Substitutions in a nanobody against a luciferase-like monooxygenase

The target is a luciferase-like monooxygenase from an unclassified Curtobacterium.

Target sequence: MTDTSTRVASPIRVPDPDLATAVHEPGGIAGIADRIRRTDADTVVLGADRFVQEHADGPRVDPTSAALALGRALPAHRFLIAVAPTRDHPYNVARRVLSLDHVLGGRVGLLVGAHDPGAHDPAADDERSHDPAEFARVVRGLWATWPFDSIVGDRSTGVFADTDRVRPLDHDGGPGGYRVRGPLTTPSRPGGSPVLAVWDDVDLPDADLRLSAATPVLPADAAQPGPATTA

Starting nanobody, numbered sequentially rather than by an antibody scheme: QLQLVESGGGLVQAGGSMRLSCAASGTSDILIMGWHRQAPGKQRELVARILGEYIKYDDSVKGRFTISRDNTKNTVYLQMNSLKVEDTAVYYCAAESLESETYEDDMDYWGQGTQVTVSS

Computed backbone of the complex, before any changes:
Amino acid sequence: MTDTSTRVASPIRVPDPDLATAVHEPGGIAGIADRIRRTDADTVVLGADRFVQEHADGPRVDPTSAALALGRALPAHRFLIAVAPTRDHPYNVARRVLSLDHVLGGRVGLLVGAHDPGAHDPAADDERSHDPAEFARVVRGLWATWPFDSIVGDRSTGVFADTDRVRPLDHDGGPGGYRVRGPLTTPSRPGGSPVLAVWDDVDLPDADLRLSAATPVLPADAAQPGPATTA
Amino acid sequence: QLQLVESGGGLVQAGGSMRLSCAASGTSDILIMGWHRQAPGKQRELVARILGEYIKYDDSVKGRFTISRDNTKNTVYLQMNSLKVEDTAVYYCAAESLESETYEDDMDYWGQGTQVTVSS
């Protein structure tokens, strides 16, 4: 059934210019973390500007480095990493998000959108699939290739997973689809796989969450110092 | 650009204990750290690795060795107890970065190694 610790109650999107500041400038992570703490948000959405046509000409920042740094600065927050399947292979995304989720104690998930208008080059056809639902299913399948019960040799249940027999995914989406084997090199966490969210342009009914441009954006708050605490 | 520096190796009698340390300098993008070892004439093999709370040990060291990590210093430690002559090897610190594209359990970065010699 539903685990209340995995339910996202109040997501907030960090604009890509603010994310660029966080990654590239001294003190940027601390500054963004302070702004986030002043909101009611419990979930920080990184990189979602890439799904929005109005932001196609804006700065492009890989949100994964920011997530690591922000996750350490904001130990009570969850994070969603935005990806569109234009340049990323689902194996690498699955591994990267799962590794971040391990490091941040189960607080990292993936947000899949259908399009990244600023990244696509129409003249350079790409043999990778652009089907975002297939992308998300492949990622979820890769997270399942080493079930968490294969980690545990010391549980009282006596269940022993054979870690020498990690099951490959062996996904073949056919012409124009993904071909992915797995397995990943890291098992899932005992608390389960990372959260899988989708943008509202992705048709995946069993996604954990659905987000859109209506999701609140972190306010531009350059003139509003609050009662700050050192984190 | 990333450098791994091991310390703590040396000579120890069988049954004894030794602690290895490895400090990573450079970026904060390191997700996985661990230890491998290579005995003379043998292939390098995993000893232990740590990713967040996930820890994996080789079966030959389970219960005798403990890996730990101080994320504020990007430093990994290997406490080796009940050492055996068979543990004699060069011990290598290893790390995998956030941007790794490897398909296997290979690490991106390796230290220069530190000799551990266990005498009978």
């Amino acid at each position: 059934m539903t685990d209340t610790s995995t339910r996202v109650a109040s997501p907030i999107r960090v604009p890509d210019p603010d994310l660029a500041t966080a990654v590239h400038e001294p003190g940027g992570i601390a500054g963004i973390a302070d702004r986030i703490r002043r909101t009611d948000a419990d979930t920080v959405v990184l990189g979602a500007d890439r799904f929005v046509q109005e932001h196609a000409d804006g700065p492009r920042v890989d949100p994964t480095s920011a997530a690591l740094a922000l996750g350490r600065a904001l130990p009570a927050h969850r994070f969603l990493i935005a990806v569109a399947p234009t340049r990323d292979h689902p194996y690498n995304v699955a591994r990267r998000v799962l590794s971040l989720d391990h490091v941040l104690g189960g607080r990292v998930g993936l947000l899949v959108g259908a399009h990244d208008p600023g990244a696509h080059d129409p003249a350079a056809d790409d043999e990778r699939s652009h089907d975002p639902a297939e992308f998300a299913r492949v990622v979820r399948g890769l997270w399942a290739t080493w079930p968490f019960d294969s980690i545990v040799g010391d549980r009282s249940t006596g269940v022993f997973a054979d870690t020498d027999r990690v099951r490959p995914l062996d996904h073949d989406g056919g012409p124009g689809g993904y071909r992915v084997r797995g397995p990943l090199t890291t098992p899932s966490r005992p608390g389960g796989s990372p959260v899988l969210a989708v943008w509202d342009d992705v048709d995946l009914p069993d996604a954990d969450l659905r987000l859109s441009a209506a999701t609140p954006v972190l306010p531009a708050d350059a003139a509003q110092p609050g009662p700050a605490t050192t984190a | 650009q990333l450098q791994l520096v091991e310390s703590g190796g040396g000579l120890v009698q069988a049954g004894g204990s030794m602690r290895l340390s490895c400090a990573a300098s450079g970026t904060s993008d390191i997700l996985i750290m661990g230890w491998h070892r290579q005995a003379p004439g043998k292939q390098r093999e995993l000893v232990a690795r740590i990713l967040g709370e996930y820890i994996k040990y080789d079966d030959s060291v389970k219960g005798r060795f403990t890996i730990s990590r101080d994320n504020t210093k990007n430093t990994v430690y290997l406490q080796m107890n009940s050492l055996k002559v068979e543990d004699t090897a060069v011990y290598y610190c290893a790390a995998e970065s956030l941007e790794s594209e490897t398909y296997e359990d290979d690490m991106d970065y390796w230290g220069q190694g530190t000799q551990v010699t266990v005498s009978s």

Every structure and outcome here reflects a computed view of the interface, not a laboratory measurement.

The starting binder has no reliably placed contacts. How does a variant with Tyr54 to Ile in CDR2, plus Tyr103 to Thr and Glu104 to Ser in CDR3, rank against it? Below it in predicted binding, so the start remains the incumbent, the best design so far. The variant's placement is also uncertain, and contacts cannot explain the loss.

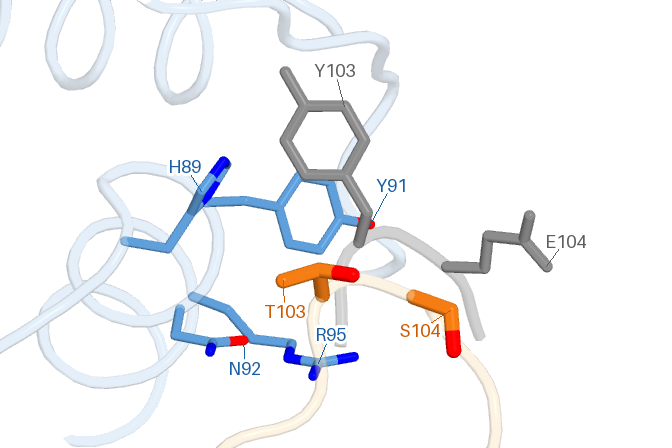
Overlay of Tyr103 to Thr and Glu104 to Ser near target His89, Tyr91 and Arg95, with old side chains gray, new ones orange and target residues blue. Throughout, dashed lines are the polar contacts of just the one model drawn; some don't hold up in repeat predictions, and the text doesn't count them.

From the same unsettled start, do Tyr54 to Leu in CDR2, with Ser100 to Gly and Thr102 to Ser in CDR3, make binding tighter or looser? Looser, by prediction. Again no dependable binding geometry emerges to suggest why.

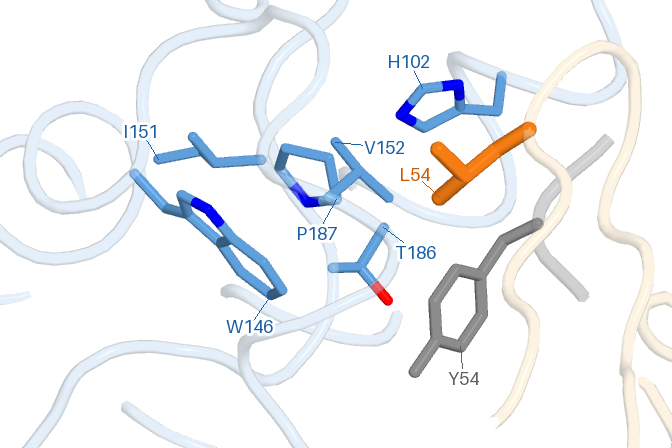
Tyr54 to Leu near target His102, Trp146 and Pro187.

Do Ile30 to Val in CDR1, Lys56 to Asp in CDR2 and Ser97 to Ala in CDR3, all at positions without established contacts, strengthen or weaken the complex? They strengthen the modelled complex and are carried forward. The binder now takes a defined position, though none of the new residues steadily touches the target. Trading a positive charge for a negative one may suit a site containing target Arg95 and Arg96, but no single substitution can be credited.

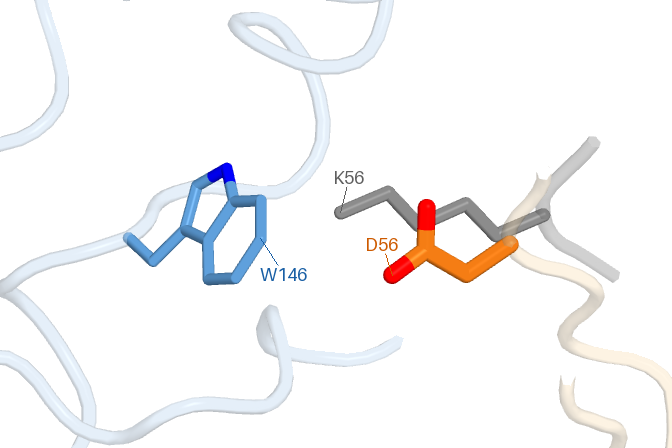
Lys56 to Asp, shown with target Trp146.

In CDR3, Asp106 grazes target Arg95 and Thr185. Would Asp106 to Ser hurt the binder's grip? No, predicted binding holds about steady, and the incumbent stays. Ser106 has no lasting contact, while binder Tyr103 gains packing against target His89. The acid at 106 seems dispensable here.

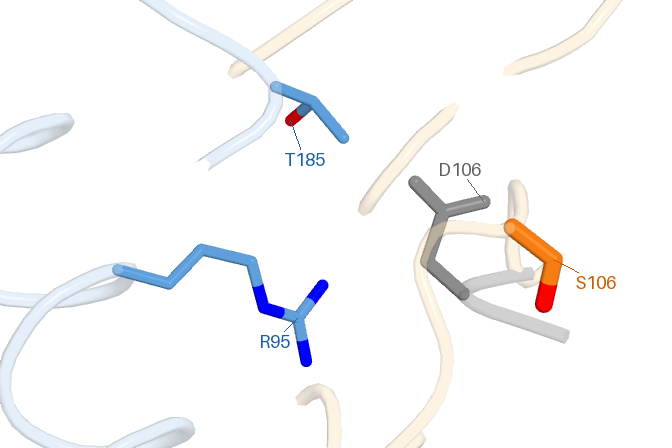
Asp106 to Ser near target Arg95 and Thr185.

In CDR2, Arg49 hydrogen-bonds to the backbone of target Thr185, and Leu51 rests against target Ser99, His102 and Thr186. In CDR3, the Ser100 backbone bonds to target Arg96. Where does a variant with Arg49 to Lys, Leu51 to Phe and Ser100 to His rank? Far below the incumbent in predicted binding. It can no longer be placed reliably. Lysine may not reproduce arginine's bond, or the new rings may crowd the interface.

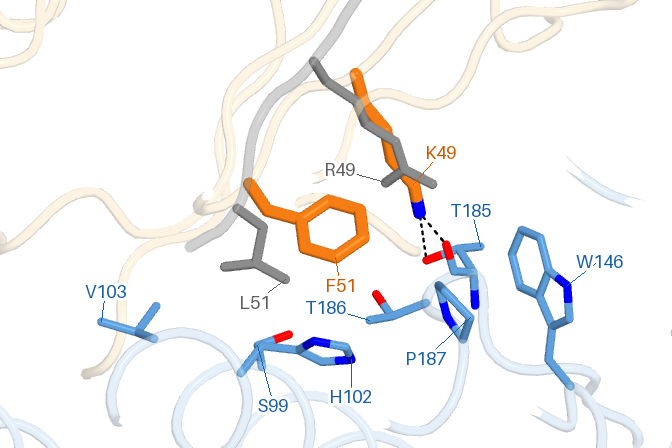
Leu51 to Phe and Arg49 to Lys near target Ser99, His102 and Thr185.

In CDR1, Ile32 has no consistent target contact. Does Ile32 to Gln bind more tightly or more loosely? More tightly, by prediction, and it becomes the incumbent. Gln32 has no steady contact either, but binder Arg49 gains a hydrogen bond to target Thr186. The benefit appears indirect, perhaps because a polar neighbor helps position other side chains.

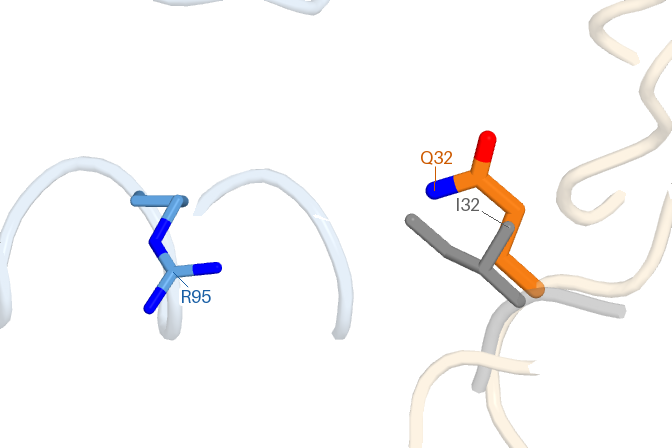
Ile32 to Gln, shown with target Arg95.

Within CDR3, Ser100 bonds through its backbone to target Arg96, Glu101 brushes target Asn92 and Arg96, and Asp106 now packs against and hydrogen-bonds to target Thr185. Do Ser100 to Gly, Glu101 to Arg and Asp106 to Ser strengthen or weaken the complex? They strengthen it in the prediction, and all are kept.

Gly100 retains the backbone bond, Arg101 forms a salt bridge with target Asp88, and Ser106 only skims the target. Binder Glu96 gains packing against target Arg95, and binder Asp108 gains a salt bridge to it, while binder Arg49 and Tyr54 let go of target Thr186. Better charge pairing plausibly outweighs those losses.

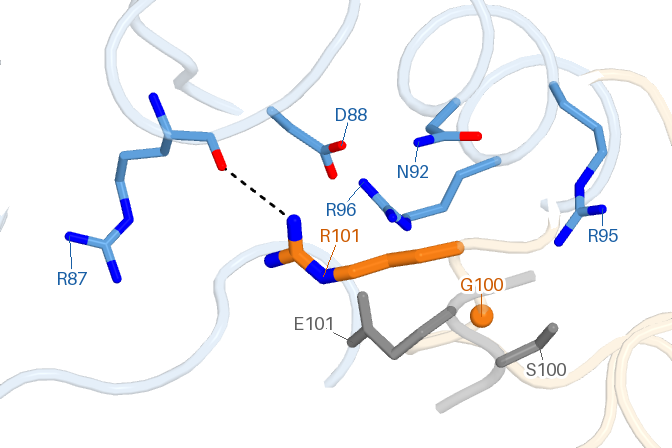
Ser100 to Gly and Glu101 to Arg near target Asp88, Arg95 and Arg96.

In CDR1, Asp29 hydrogen-bonds to target Ser65 and lies against target Leu68. Binder Tyr54 packs against target His102 and Pro187, and binder Tyr103 against target His89 and Tyr91. Would Asp29 to Phe, Tyr54 to Arg and Tyr103 to Ile hurt the grip? Yes, predicted binding weakens. Phe29 loses the hydrogen bond, and Ile103 loses target Tyr91. Arg54 adds target Ile151, binder Lys62 reaches target Val159, and binder Ser106 bonds to target Thr185. These gains apparently cannot repay the lost contacts or the cost of a charge among nonpolar groups.

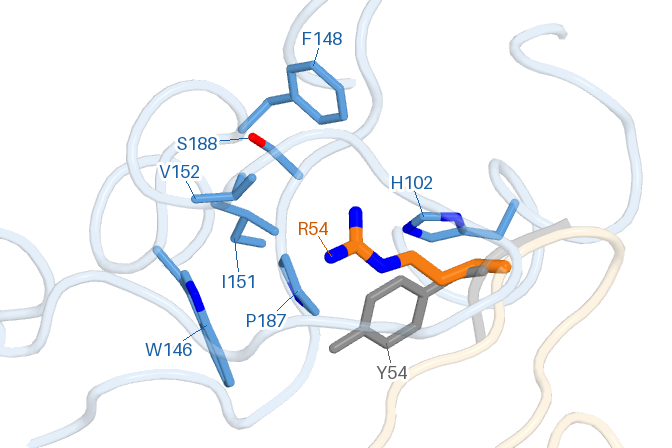
Tyr54 to Arg near target His102, Ile151 and Pro187.

Binder Arg101 pairs with target Asp88. How does Arg101 to Leu rank against the incumbent? Far below it in predicted binding. Leu101 leans on target Arg96 but cannot form a salt bridge, and binder Asp105 loses its backbone bond to target Arg95. This lone substitution shows that the arginine matters, probably because its charge pair anchors CDR3.

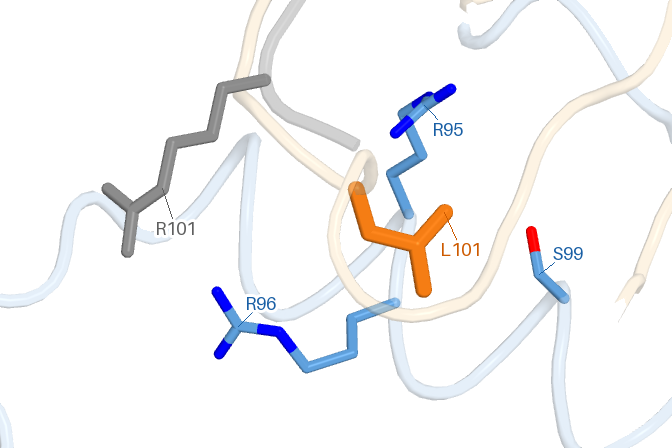
Overlay of Arg101 to Leu near target Arg95, Arg96 and Ser99.

Binder Arg49 bonds to the target Thr185 backbone, Leu51 sits against target Ser99 and His102, and Tyr103 against target His89 and Tyr91. Is binding tighter or looser with Arg49 to Leu, Leu51 to Thr and Tyr103 to Glu? Much looser, by prediction. Leu49 offers only packing, Thr51 keeps the same neighbors, and Glu103 has no steady contact. The binder shifts, making some new contacts but losing the backbone bonds from its Thr102 and Asp105 to target Arg95. Removing a hydrogen-bond donor and an aromatic ring together may unseat the loops.

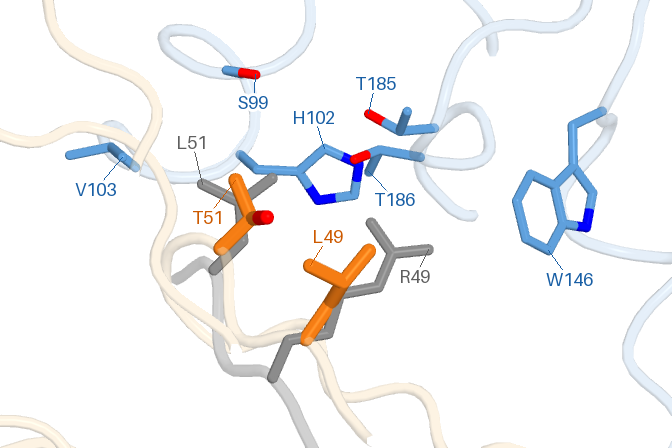
Leu51 to Thr and Arg49 to Leu near target Ser99, His102 and Thr185.

Binder Val30 has no steady contact, Gln32 grazes target Thr186, and Arg101 pairs with target Asp88. Do the reversions Val30 to Ile, Gln32 to Ile and Arg101 to Glu strengthen or weaken the complex? They greatly weaken the modelled complex. The isoleucines make little or no contact, Glu101 merely brushes target Asn92 and Arg96, and binder Asp105 again loses its backbone bond. The missing salt bridge is a likely cause, as with leucine at 101, though giving up Gln32 may contribute.

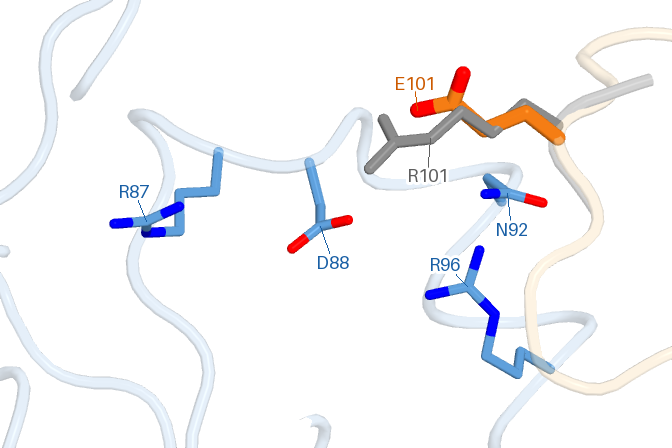
Arg101 to Glu near target Asp88, Asn92 and Arg96.

In CDR1, Leu31 packs against target Ser99 and Val103. In CDR3, Glu96 forms a salt bridge with target Arg95 and a hydrogen bond with target Ser99, while Ser106 skims target Arg95 and Thr185. Would Leu31 to Ile, Glu96 to Val and Ser106 to Val hurt the grip? Yes, predicted binding falls sharply. The binder shifts, Ile31 meets target Leu68 instead, and neither valine holds a contact. Binder Asp108 also loses its salt bridge, so depriving target Arg95 of its acidic partners is a plausible cause.

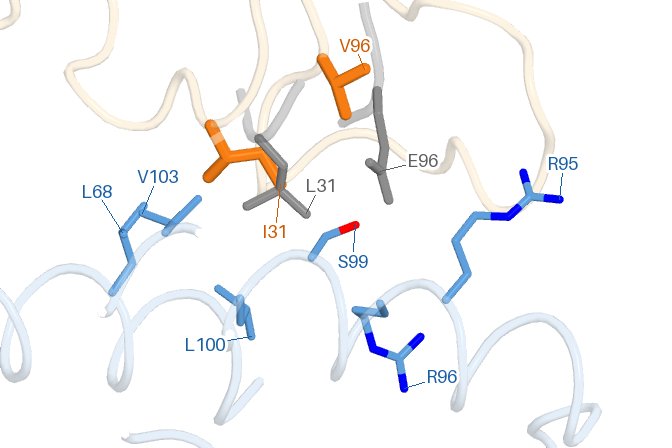
Leu31 to Ile and Glu96 to Val near target Leu68, Arg95, Ser99 and Val103.

Binder Leu51 rests on target Ser99 and His102, its neighbor Gly52 lightly touches target His102 and Val103, and the backbone of binder Thr102 bonds to target Arg95. Where does a variant with Leu51 to Thr, Gly52 to Leu and Thr102 to Glu rank? Far below the incumbent in predicted binding. Its position is too uncertain to assign contacts. Leucine may not fit where glycine sits so near the target, although the other substitutions could share the blame.

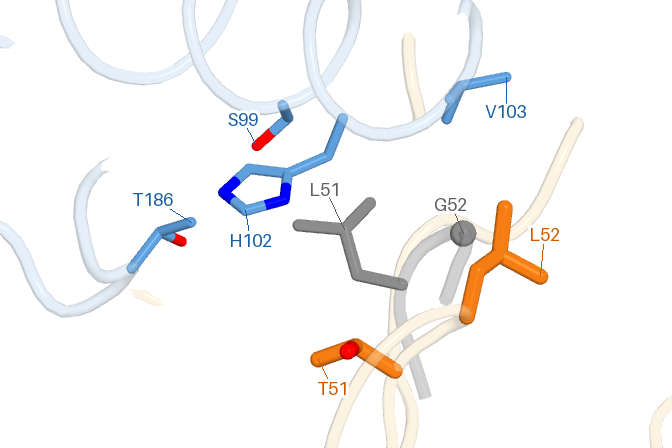
Leu51 to Thr and Gly52 to Leu near target Ser99, His102 and Val103.

In CDR3, Leu98 nestles against target Thr64, Ser65 and Arg96, bonding to the last through its backbone. Binder Tyr54 lies on target His102 and Pro187, and Ser106 grazes target Arg95 and Thr185. Do Tyr54 to His, Leu98 to Val and Ser106 to Thr tighten or loosen binding? They are predicted to loosen it greatly. No reliable arrangement remains. The shorter, beta-branched valine might fail to fill leucine's place, but its effect is not isolated.

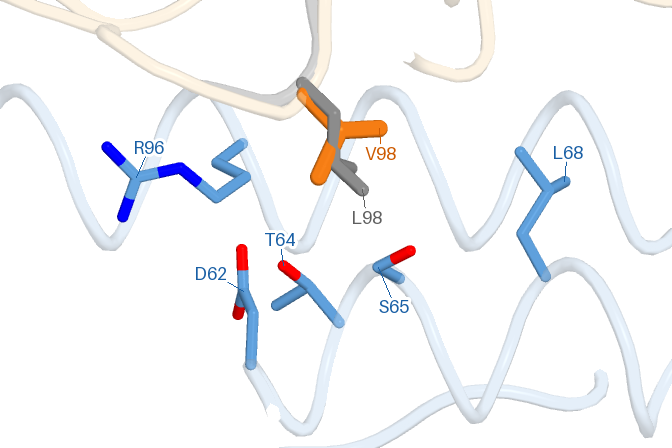
Overlay of Leu98 to Val near target Thr64, Ser65 and Arg96.

Does Tyr54 to Arg alone, replacing the ring that lies on target His102 and Pro187, strengthen or weaken the complex? It severely weakens the predicted complex. The binder has no dependable placement, suggesting that a long, charged side chain suits this largely nonpolar patch poorly. The earlier variant containing Arg54 suffers less, so the penalty seems to depend on the surrounding sequence.

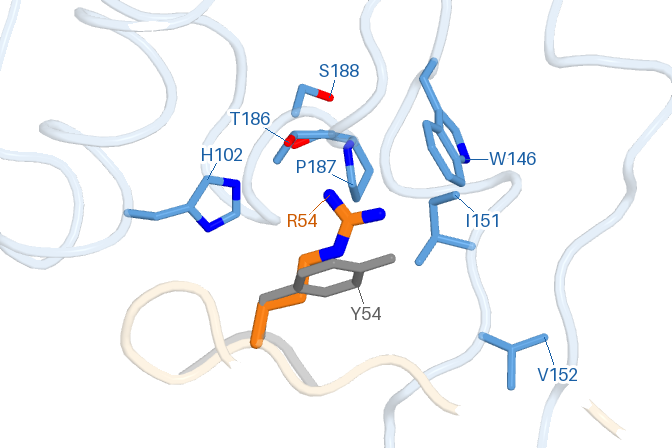
Overlay of Tyr54 to Arg near target His102, Trp146 and Pro187.

Binder Val30 makes no lasting contact, Tyr54 packs against target His102 and Pro187, and Met107 in CDR3 brushes target Arg95. Would Val30 to Ile, Tyr54 to Leu and Met107 to Phe hurt the grip? No, predicted binding improves, and this variant becomes the incumbent. Each new residue has much the same contacts as its predecessor, but binder Ser106 gains hydrogen bonds to target Thr185 and Thr186. Leucine may preserve the nonpolar packing while the loops settle more favorably. Still, Leu54 and Ile30 each also occur in a losing variant, so the credit belongs to the combination.

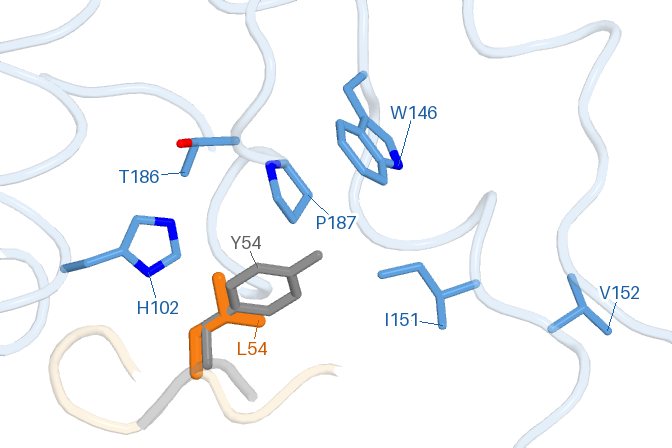
Tyr54 to Leu near target His102, Thr186 and Pro187.

The backbone of binder Gly100 now bonds to target Arg95. Binder Arg101 pairs with target Asp88 while lying near the like charge of target Arg96, and Ser106 bonds to target Thr185 and Thr186. How does a variant with Gly100 to Ser, Arg101 to Glu and Ser106 to Glu rank? Far below the incumbent in predicted binding. Ser100 bonds to target Arg95 and Glu106 to target Thr185, but Glu101 makes only glancing contacts, and binder Leu98 loses its packing against target Arg96. Relieving the repulsion at 101 apparently does not make up for losing the salt bridge.

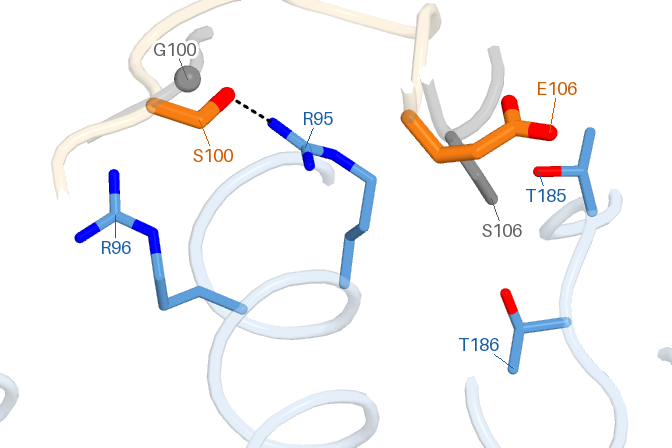
Ser106 to Glu and Gly100 to Ser near target Arg95, Arg96, Thr185 and Thr186.

The best design overall is predicted to bind far better than the start. It carries Ile32 to Gln, Tyr54 to Leu, Lys56 to Asp, Ser97 to Ala, Ser100 to Gly, Glu101 to Arg, Asp106 to Ser and Met107 to Phe, with position 30 back at isoleucine.

Final sequence: QLQLVESGGGLVQAGGSMRLSCAASGTSDILQMGWHRQAPGKQRELVARILGELIDYDDSVKGRFTISRDNTKNTVYLQMNSLKVEDTAVYYCAAEALEGRTYEDSFDYWGQGTQVTVSS

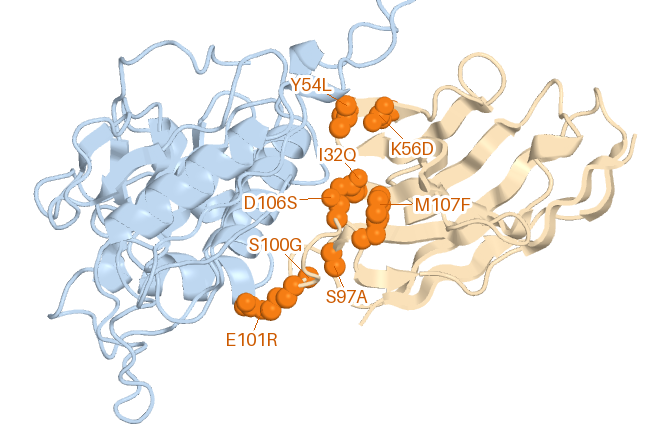
The whole final complex, with the target pale blue, the binder pale orange and side chains that differ from the start as orange spheres.

Against this target, the predictions favor a CDR3 that matches charges site by site: arginine at 101 for target Asp88, and acids at 96 and 108 for target Arg95. That target arginine also bonds to the binder's backbone at 100, 102 and 105. Binder Arg49 and a small polar residue at 106 supply hydrogen bonds to the target loop bearing Thr185 and Thr186, while glutamine at 32 seems to help indirectly.

Around these polar contacts, the favored design uses leucines: 31 and 51 against the target helix from Ser99 to Val103, 54 against target His102 and Pro187, and 98 against target Thr64, Ser65, Arg96 and Leu100. An aromatic ring at binder 103 rests on target His89. The clearest things to avoid are leucine or glutamate at 101 and arginine at 54. Removing the acid at 96, enlarging binder Gly52, or replacing binder Leu31, Arg49, Leu51, Leu98 or Tyr103 also looks unfavorable, though that evidence comes only from combined substitutions.